Client: The target is a putative Mu-like phage protein from bacteria: MQNKIIEEKDNKYTVIKLSDDKEIKIRHPKGRDLRFAMSGAKTDEAALTFRLASNLTCLSEAELDELEAKDCANILKEVSSFLA

The starting antibody Fv is: VH: QVQLVQSGAEVKKPGASVKVSCKAFGYNFRKSMIHWVRQAPGQGLEWVGWILIAINLANYAQKFQGRVTMTRDTSISTAYMELSRLRSDDTAVYYCARNLLRSDYLDIWGQGTMVTVSS VL: DIQMTQSPSSVSASVGDRVTIACRASESISSDLNWYQQRPGKAPQLLIYAASNLQSGVPSRFSGSGSGTDFTLTINSLQPEDFATYYCQQYDSVNYTFGGGTKLEIK

A model of the two together, with the target as the first chain:
């Protein structure tokens, strides 16, 4: 998987190509994104990562749920790289 | 030196469980996935599953659903694979292999752990 | 799951020969295919990633090609150390799968 990085205005994005050839942008997070992801009642890392992915992709959690499994996994793989 | 070092050979009876460990050295363990791949004597490679280390998210081959659990302990850079309800056809060498998050291949492999299941 | 079929299951060849090993996927996997070499008694080693890219340290006599469902690994001018078993492996699905392997033997 080869992901490109672009800059638009004041933000950096990782661009991921989905299985249907659509592109999705994952905004590189700032501290507020991490704080917002942590503000829910959820306590496990996977749930927090899913919430963060929703914010960074601008896809709702329901929209993420409807992605092909490989596309969702690729998004989570990229988002988890920001947490490590 | 980047390497994966696995636990030693195991002999088990049918119905038992086995837990194989895989300790990572020389790289950022959290920025990786670990895959488990097995090879029965004289046979080909068979993918068992992967674990995304940073978020403790595992995915298993359908054949192993309900019998395999993949975990990790990031404080000691170690991944684990536990296979339960063992049977004779689970006899194999079990490998762990590294998948860095920015790649889609298995670039570093452990030495393998022989698991023998016999009555 | 995506099934990967390798052919032939074994091939006998001489040092200096050109050998081609085929790998077929049960559905399109784009170029999401890796090739591994396994020498007797050793762990597998990555040869080629993303169908056609040589891993660092792999001799240029190895090449990979294909996309979609049909892929080939080609070894030009076989050397003694190339006698091993070769596996293709897809990563297009979250469930990875390996081909059955092709054993390359000295004639």
């Amino acid at each position: 998987m080869q992901n490109k990085i672009i800059e638009e205005k004041d933000n950096k994005y990782t661009v991921i190509k989905l299985s249907d050839d659509k592109e999705i942008k994952i905004r590189h997070p700032k501290g507020r994104d991490l704080r917002f992801a942590m503000s829910g009642a959820k306590t496990d890392e996977a749930a927090l990562t899913f919430r963060l992915a929703s914010n960074l992709t601008c896809l709702s959690e329901a929209e993420l749920d409807e992605l092909e499994a490989k596309d969702c996994a690729n998004i989570l793989k990229e988002v988890s790289s920001f947490l490590a | 030196q980047v390497q994966l070092v696995q636990s030693g050979a195991e002999v088990k009876k049918p119905g038992a469980s086995v837990k194989v460990s895989c300790k990572a050295f020389g790289y950022n363990f959290r920025k990786s996935m670990i895959h488990w791949v097995r090879q029965a004597p004289g046979q080909g490679l068979e993918w068992v599953g992967w674990i995304l280390i940073a978020i403790n998210l595992a995915n298993y081959a359908q054949k192993f659903q309900g019998r395999v659990t993949m975990t990790r302990d990031t404080s000691i850079s170690t991944a684990y694979m536990e296979l339960s309800r063992l049977r004779s056809d689970d006899t194999a060498v079990y490998y762990c292999a590294r998948n860095l998050l920015r790649s889609d291949y298995l670039d570093i492999w452990g030495q393998g752990t022989m698991v023998t299941v016999s009555s | 799951d995506i099934q990967m079929t390798q052919s032939p299951s074994s091939v006998s060849a001489s040092v200096g020969d050109r050998v081609t090993i085929a790998c077929r996927a049960s559905e399109s996997i784009s170029s999401d295919l890796n090739w591994y070499q396994q020498r007797p008694g050793k762990a597998p080693q990555l040869l080629i990633y993303a169908a056609s890219n040589l891993q660092s340290g792999v001799p240029s006599r190895f090449s990979g090609s294909g996309s979609g469902t049909d892929f080939t690994l080609t070894i030009n001018s076989l050397q003694p150390e190339d006698f091993a078993t070769y596996y293709c492996q897809q990563y297009d699905s979250v469930n990875y799968t390996f081909g059955g392997g092709t054993k390359l033997e000295i004639k």

Consultant: All structures and effects on binding discussed here are computed, not measured.

Client: Numbering each chain sequentially, the first trial makes VL Y91L and Y96L in CDR-L3. Y91 grazes target M1, and Y96 has no lasting contact. What happens?

Consultant: The pair is expected to reduce affinity, so the start remains the running best. No reliable binding pose emerges. The rings may support the loop or the pairing of VH and VL, but their sparse target contacts don't explain the loss.

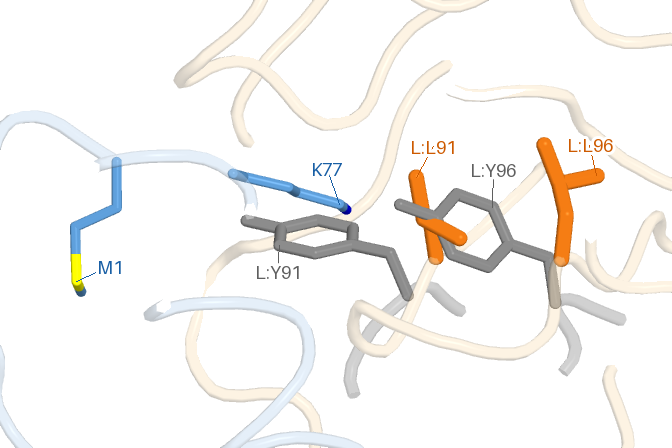
VL Y91L and Y96L are shown with target M1 and K77, with old side chains gray, new ones orange and target residues blue. The close-ups each come from a single predicted structure, whose polar contacts are dashed; some don't hold up in repeat predictions, and the text doesn't count them.

Client: What about VH K31A in CDR-H1? The lysine rests against target A84.

Consultant: It is expected to enhance affinity and becomes the running best. Alanine only brushes A84, so added contact is not the explanation. Shedding a flexible, positive side chain may help against this lysine-bearing surface.

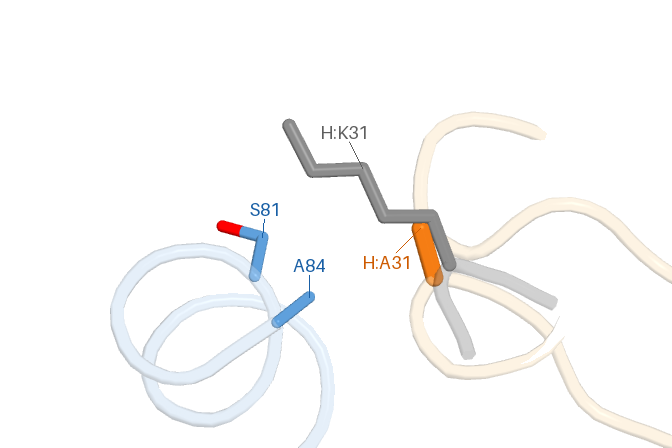
VH K31A is shown with target S81 and A84.

Client: Next come VH I55D, VH R102I and VL V94E. I55 in CDR-H2 lies against target E45 and T49. R102 in CDR-H3 forms a salt bridge with target E78 and a hydrogen bond to S81. V94 in CDR-L3 meets target A69 and K70.

Consultant: Together they are expected to reduce affinity greatly, and none is kept. The complex cannot be modelled with confidence. Aspartate may repel target E45, isoleucine cannot pair with E78, and glutamate replaces a nonpolar contact, but these effects can't be separated.

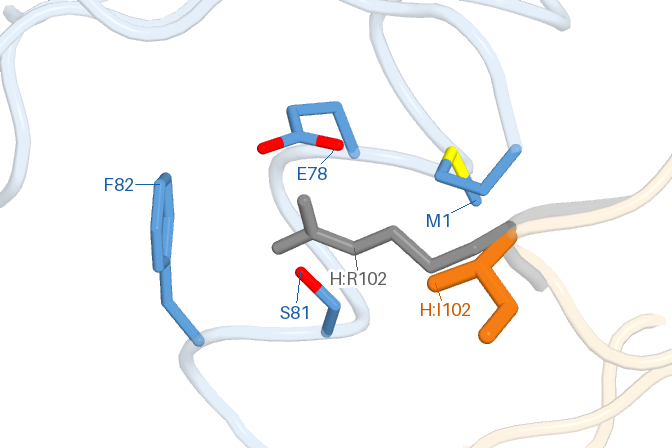
VH R102I is overlaid on the earlier design's pose, with target M1, E78, S81 and F82.

Client: And VH R102L alone, replacing that same partner of target E78 and S81?

Consultant: A large reduction in affinity is expected, so arginine stays. The binder's placement becomes uncertain. A hydrophobic side chain probably suits this spot, beside an acid and a hydroxyl, much less than a positive one does.

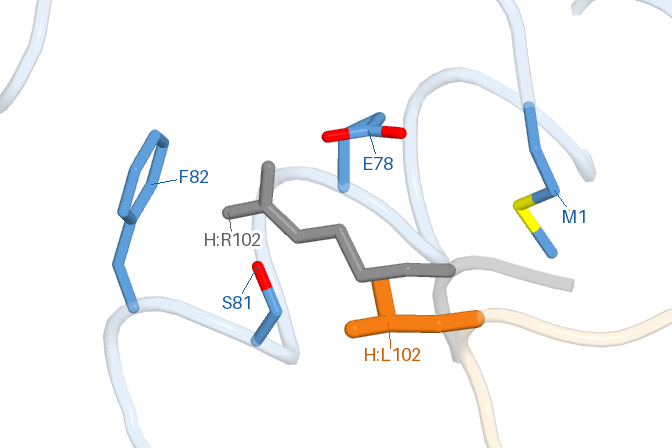
VH R102L is shown with target M1, E78, S81 and F82.

Client: Next door, VH S103 has a backbone hydrogen bond with target K77. What does S103D do?

Consultant: Affinity is expected to stay about the same, and the running best stands. Aspartate only skims K77. VH L52 gains contact with target S80 while VH L101 loses it with K77, so the shifts may cancel.

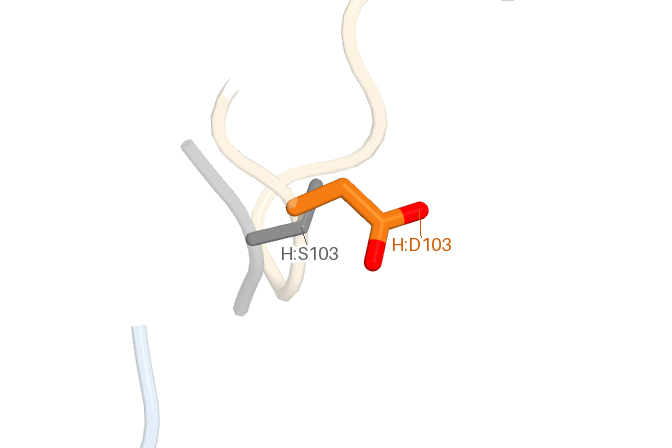
VH S103D is shown, with no target residue near enough to draw.

Client: What of VH A31K with VL Y96F? The alanine lightly touches target A84, and the tyrosine has no stable target partner.

Consultant: This trial is expected to reduce affinity and is set aside. Lysine again leans on A84, while phenylalanine stays unengaged. That fits the earlier preference for alanine at VH 31, though losing the tyrosine hydroxyl could contribute.

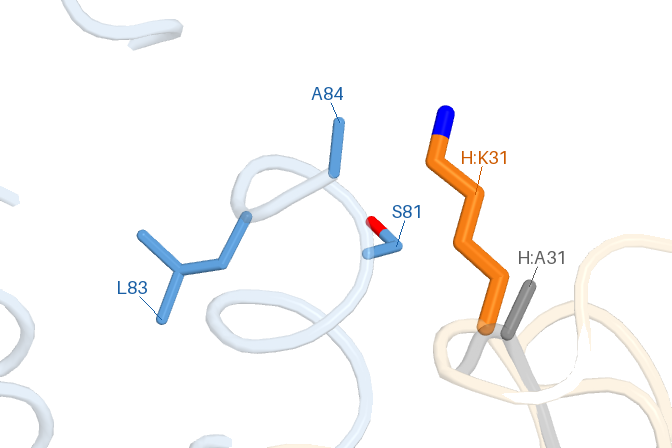
VH A31K is shown with target S81, L83 and A84.

Client: Now take VH R30S, VH L52V and VL S93R. R30 in CDR-H1 contacts target A84, L52 in CDR-H2 sits against target L76, and S93 in CDR-L3 grazes target K70.

Consultant: These are expected to reduce affinity sharply, and all are dropped. There is no dependable pose to inspect. The shorter VH side chains may no longer reach the target, and the new arginine may repel K70, but no single edit can be blamed.

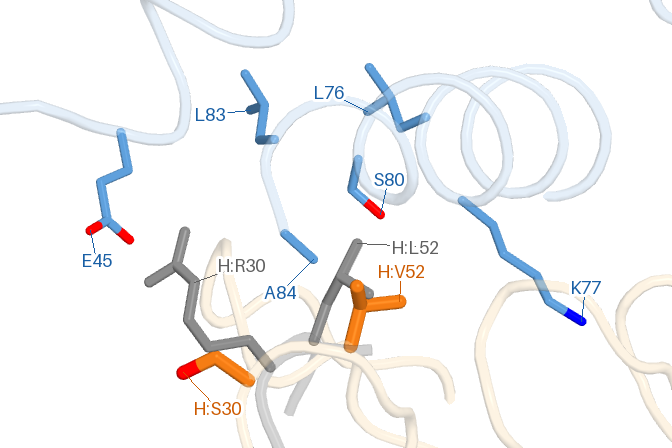
VH R30S and L52V are shown with target E45, L76, K77, S80, L83 and A84.

Client: How about VH L57M, VH R102F and VL D92E? L57 in CDR-H2 brushes target L76, R102 engages target E78 and S81, and D92 in CDR-L3 has a backbone hydrogen bond with target K70.

Consultant: Affinity is expected to be much reduced, leaving the running best as it is. The binding mode is unresolved. Another hydrophobic residue at VH 102 is a plausible cause, given the leucine result, although the other edits may matter too.

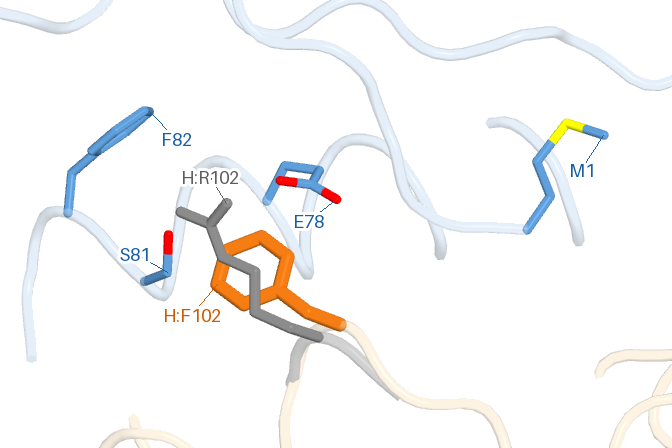
VH R102F is shown with target M1, E78, S81 and F82.

Client: What if the only edit is VH L52Y, where leucine meets target L76?

Consultant: That is expected to reduce affinity greatly, so leucine remains. No trustworthy pose is found. The bulky, rigid ring probably fits poorly against the target helix.

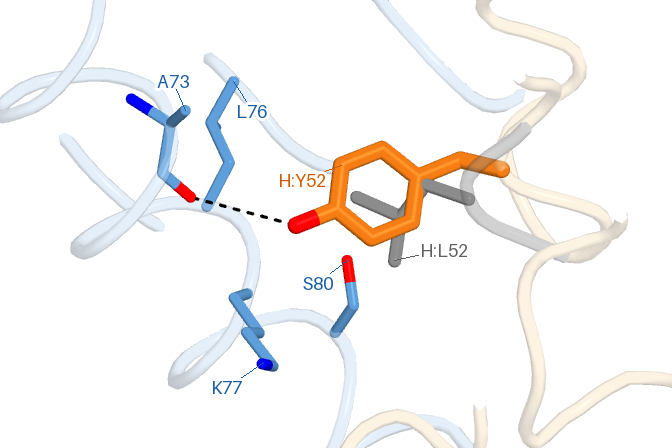
VH L52Y is shown with target A73, L76, K77 and S80.

Client: And VL D92H, at the aspartate that has a backbone hydrogen bond with target K70?

Consultant: This edit is expected to enhance affinity and joins VH K31A in the running best. Histidine makes only glancing contact with K70, while VH L52 picks up target S80 and VH L101 leaves K77. Those same VH shifts accompany the neutral S103D trial, so the contacts don't explain the gain.

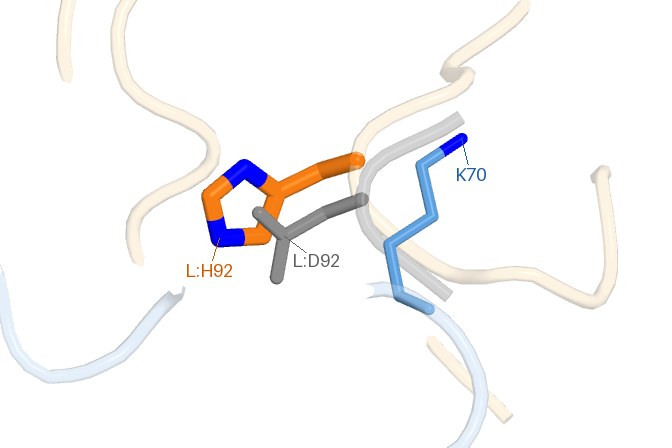
VL D92H is shown with target K70.

Client: In CDR-H3, consider VH N99E, R102K and S103D. N99 has no persistent contact, R102 pairs with target E78 and S81, and S103 has its backbone hydrogen bond with target K77.

Consultant: The combination is expected to enhance affinity, and all three edits carry forward. E99 forms a salt bridge with K77, and D103 retains the backbone bond. K102 gives up arginine's contacts and just reaches target Q2, while VH L52 loses S80. The new charge pair may drive the gain, though no trial isolates it. The E78 bridge seems dispensable here, so lysine may be tolerated because it keeps VH 102 positive and polar.

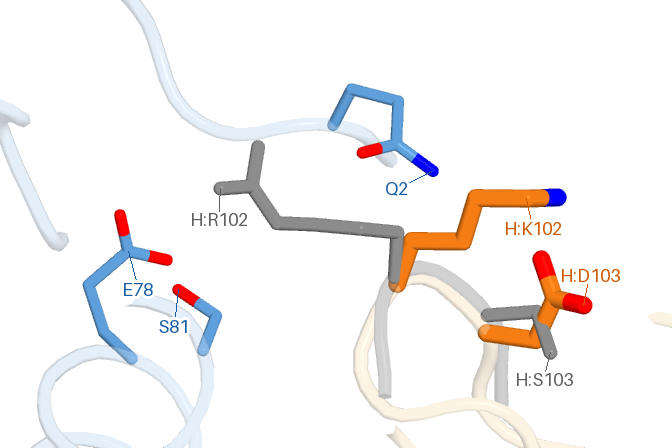
VH R102K and S103D are shown with target Q2, E78 and S81.

Client: What follows from VH L52M and L57Y? L52 now lies against target K77, and L57 skims target L76.

Consultant: Enhanced affinity is expected, and both enter the running best. M52 spreads across target A73, L76 and K77, and Y57 settles onto L76. VH I55 also gains target S80, and VH N56 hydrogen-bonds to E45. Flexible methionine may follow the helix better than short valine or rigid tyrosine at VH 52, but the credit belongs to the pair.

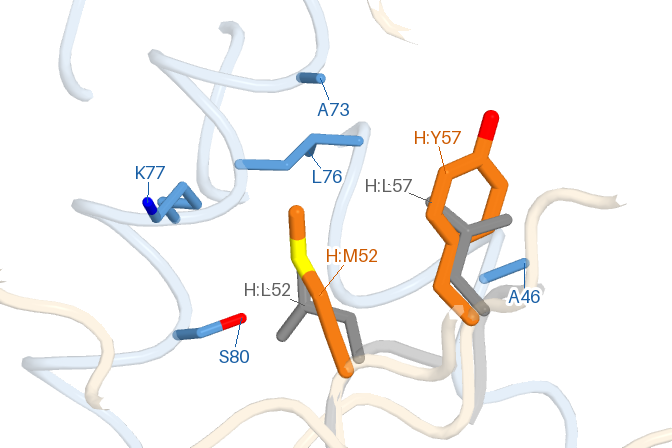
VH L52M and L57Y are shown with target A46, A73, L76, K77 and S80.

Client: Then VH I55S with VL Y91E? I55 contacts target T49 and S80, and Y91 now has a backbone hydrogen bond with target K70.

Consultant: They are expected to reduce affinity, and neither is kept. Serine still meets T49, hydrogen-bonds to S80 and bonds backbone to backbone with target A46. E91 preserves the K70 bond. VH A54 gains target L83, but VH N56 loses E45. The new polar bonds may not repay the loss of nonpolar bulk at either position.

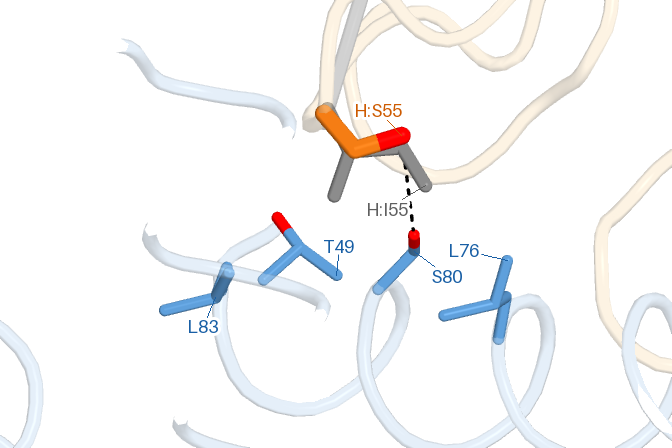
VH I55S is shown with target T49, L76, S80 and L83.

Client: How do VH D103M and VL S93Q fare? D103 has the backbone hydrogen bond with target K77, and S93 lightly touches target K70.

Consultant: Reduced affinity is expected, so the running best holds. Methionine finds no lasting contact, and glutamine only grazes K70. VH K102 gains a salt bridge with target E78, but VH D104 loses its hydrogen bond and packing with target M1, suggesting an unfavorable shift in CDR-H3.

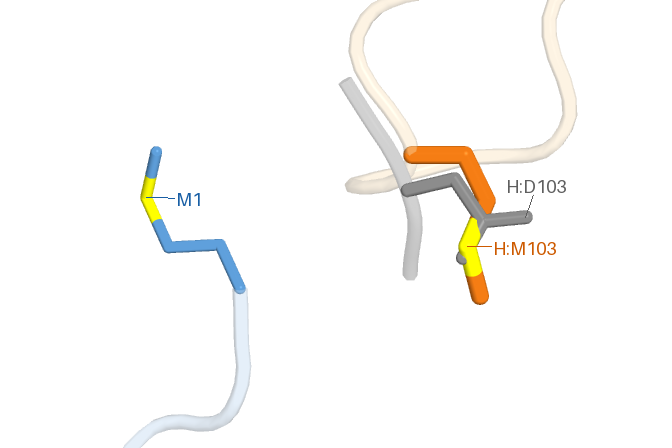
VH D103M is shown with target M1.

Client: And VH D103M by itself, starting from that same bond with target K77?

Consultant: It too is expected to reduce affinity and is not adopted. Methionine again stays unengaged. Although VH K102 bridges to target E78, VH W50 loses its packing with target A73, as does VH D104 with M1. This edit alone is thus enough for a loss, and a small polar residue probably suits the loop better.

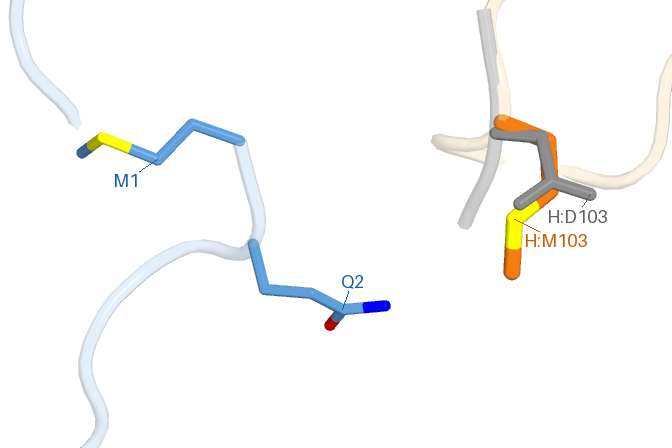
VH D103M is shown with target M1 and Q2.

Client: Which design ranks highest overall?

Consultant: The one with VH K31A, L52M, L57Y, N99E, R102K and S103D, plus VL D92H. Together these are expected to enhance affinity greatly over the start. Its sequence is: VH: QVQLVQSGAEVKKPGASVKVSCKAFGYNFRASMIHWVRQAPGQGLEWVGWIMIAINYANYAQKFQGRVTMTRDTSISTAYMELSRLRSDDTAVYYCARELLKDDYLDIWGQGTMVTVSS VL: DIQMTQSPSSVSASVGDRVTIACRASESISSDLNWYQQRPGKAPQLLIYAASNLQSGVPSRFSGSGSGTDFTLTINSLQPEDFATYYCQQYHSVNYTFGGGTKLEIK

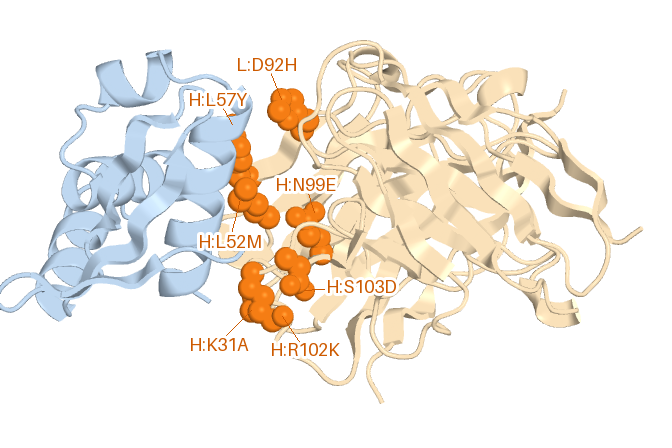
The whole final complex is shown with the target pale blue, the binder pale orange and side chains that differ from the start as orange spheres.

Client: What does this target want from a binder?

Consultant: The predictions favor surrounding target K77, with salt bridges from acidic VH E99 and D104 and nonpolar contact from VH M33, M52 and L101. Along the same helix, aromatic VH W50 and Y57 cover A73 and L76, and hydrophobic VH I55 spans S80 and nearby T49. VL V94 meets target A69 and K70, while VL Y91 adds a backbone hydrogen bond. At the edges, polar VH N56 and R72 engage target E45, and VH R30 holds L83 and A84.

They also favor alanine over lysine at VH 31, histidine over aspartate at VL 92, a positive residue at VH 102, and serine or aspartate at VH 103. They argue against hydrophobic residues at VH 102, methionine at VH 103 and tyrosine at VH 52. Less certainly, since the edits come in groups, they discourage shortening VH 30 or 52, making VH 55 or VL 94 polar, and replacing VL Y91.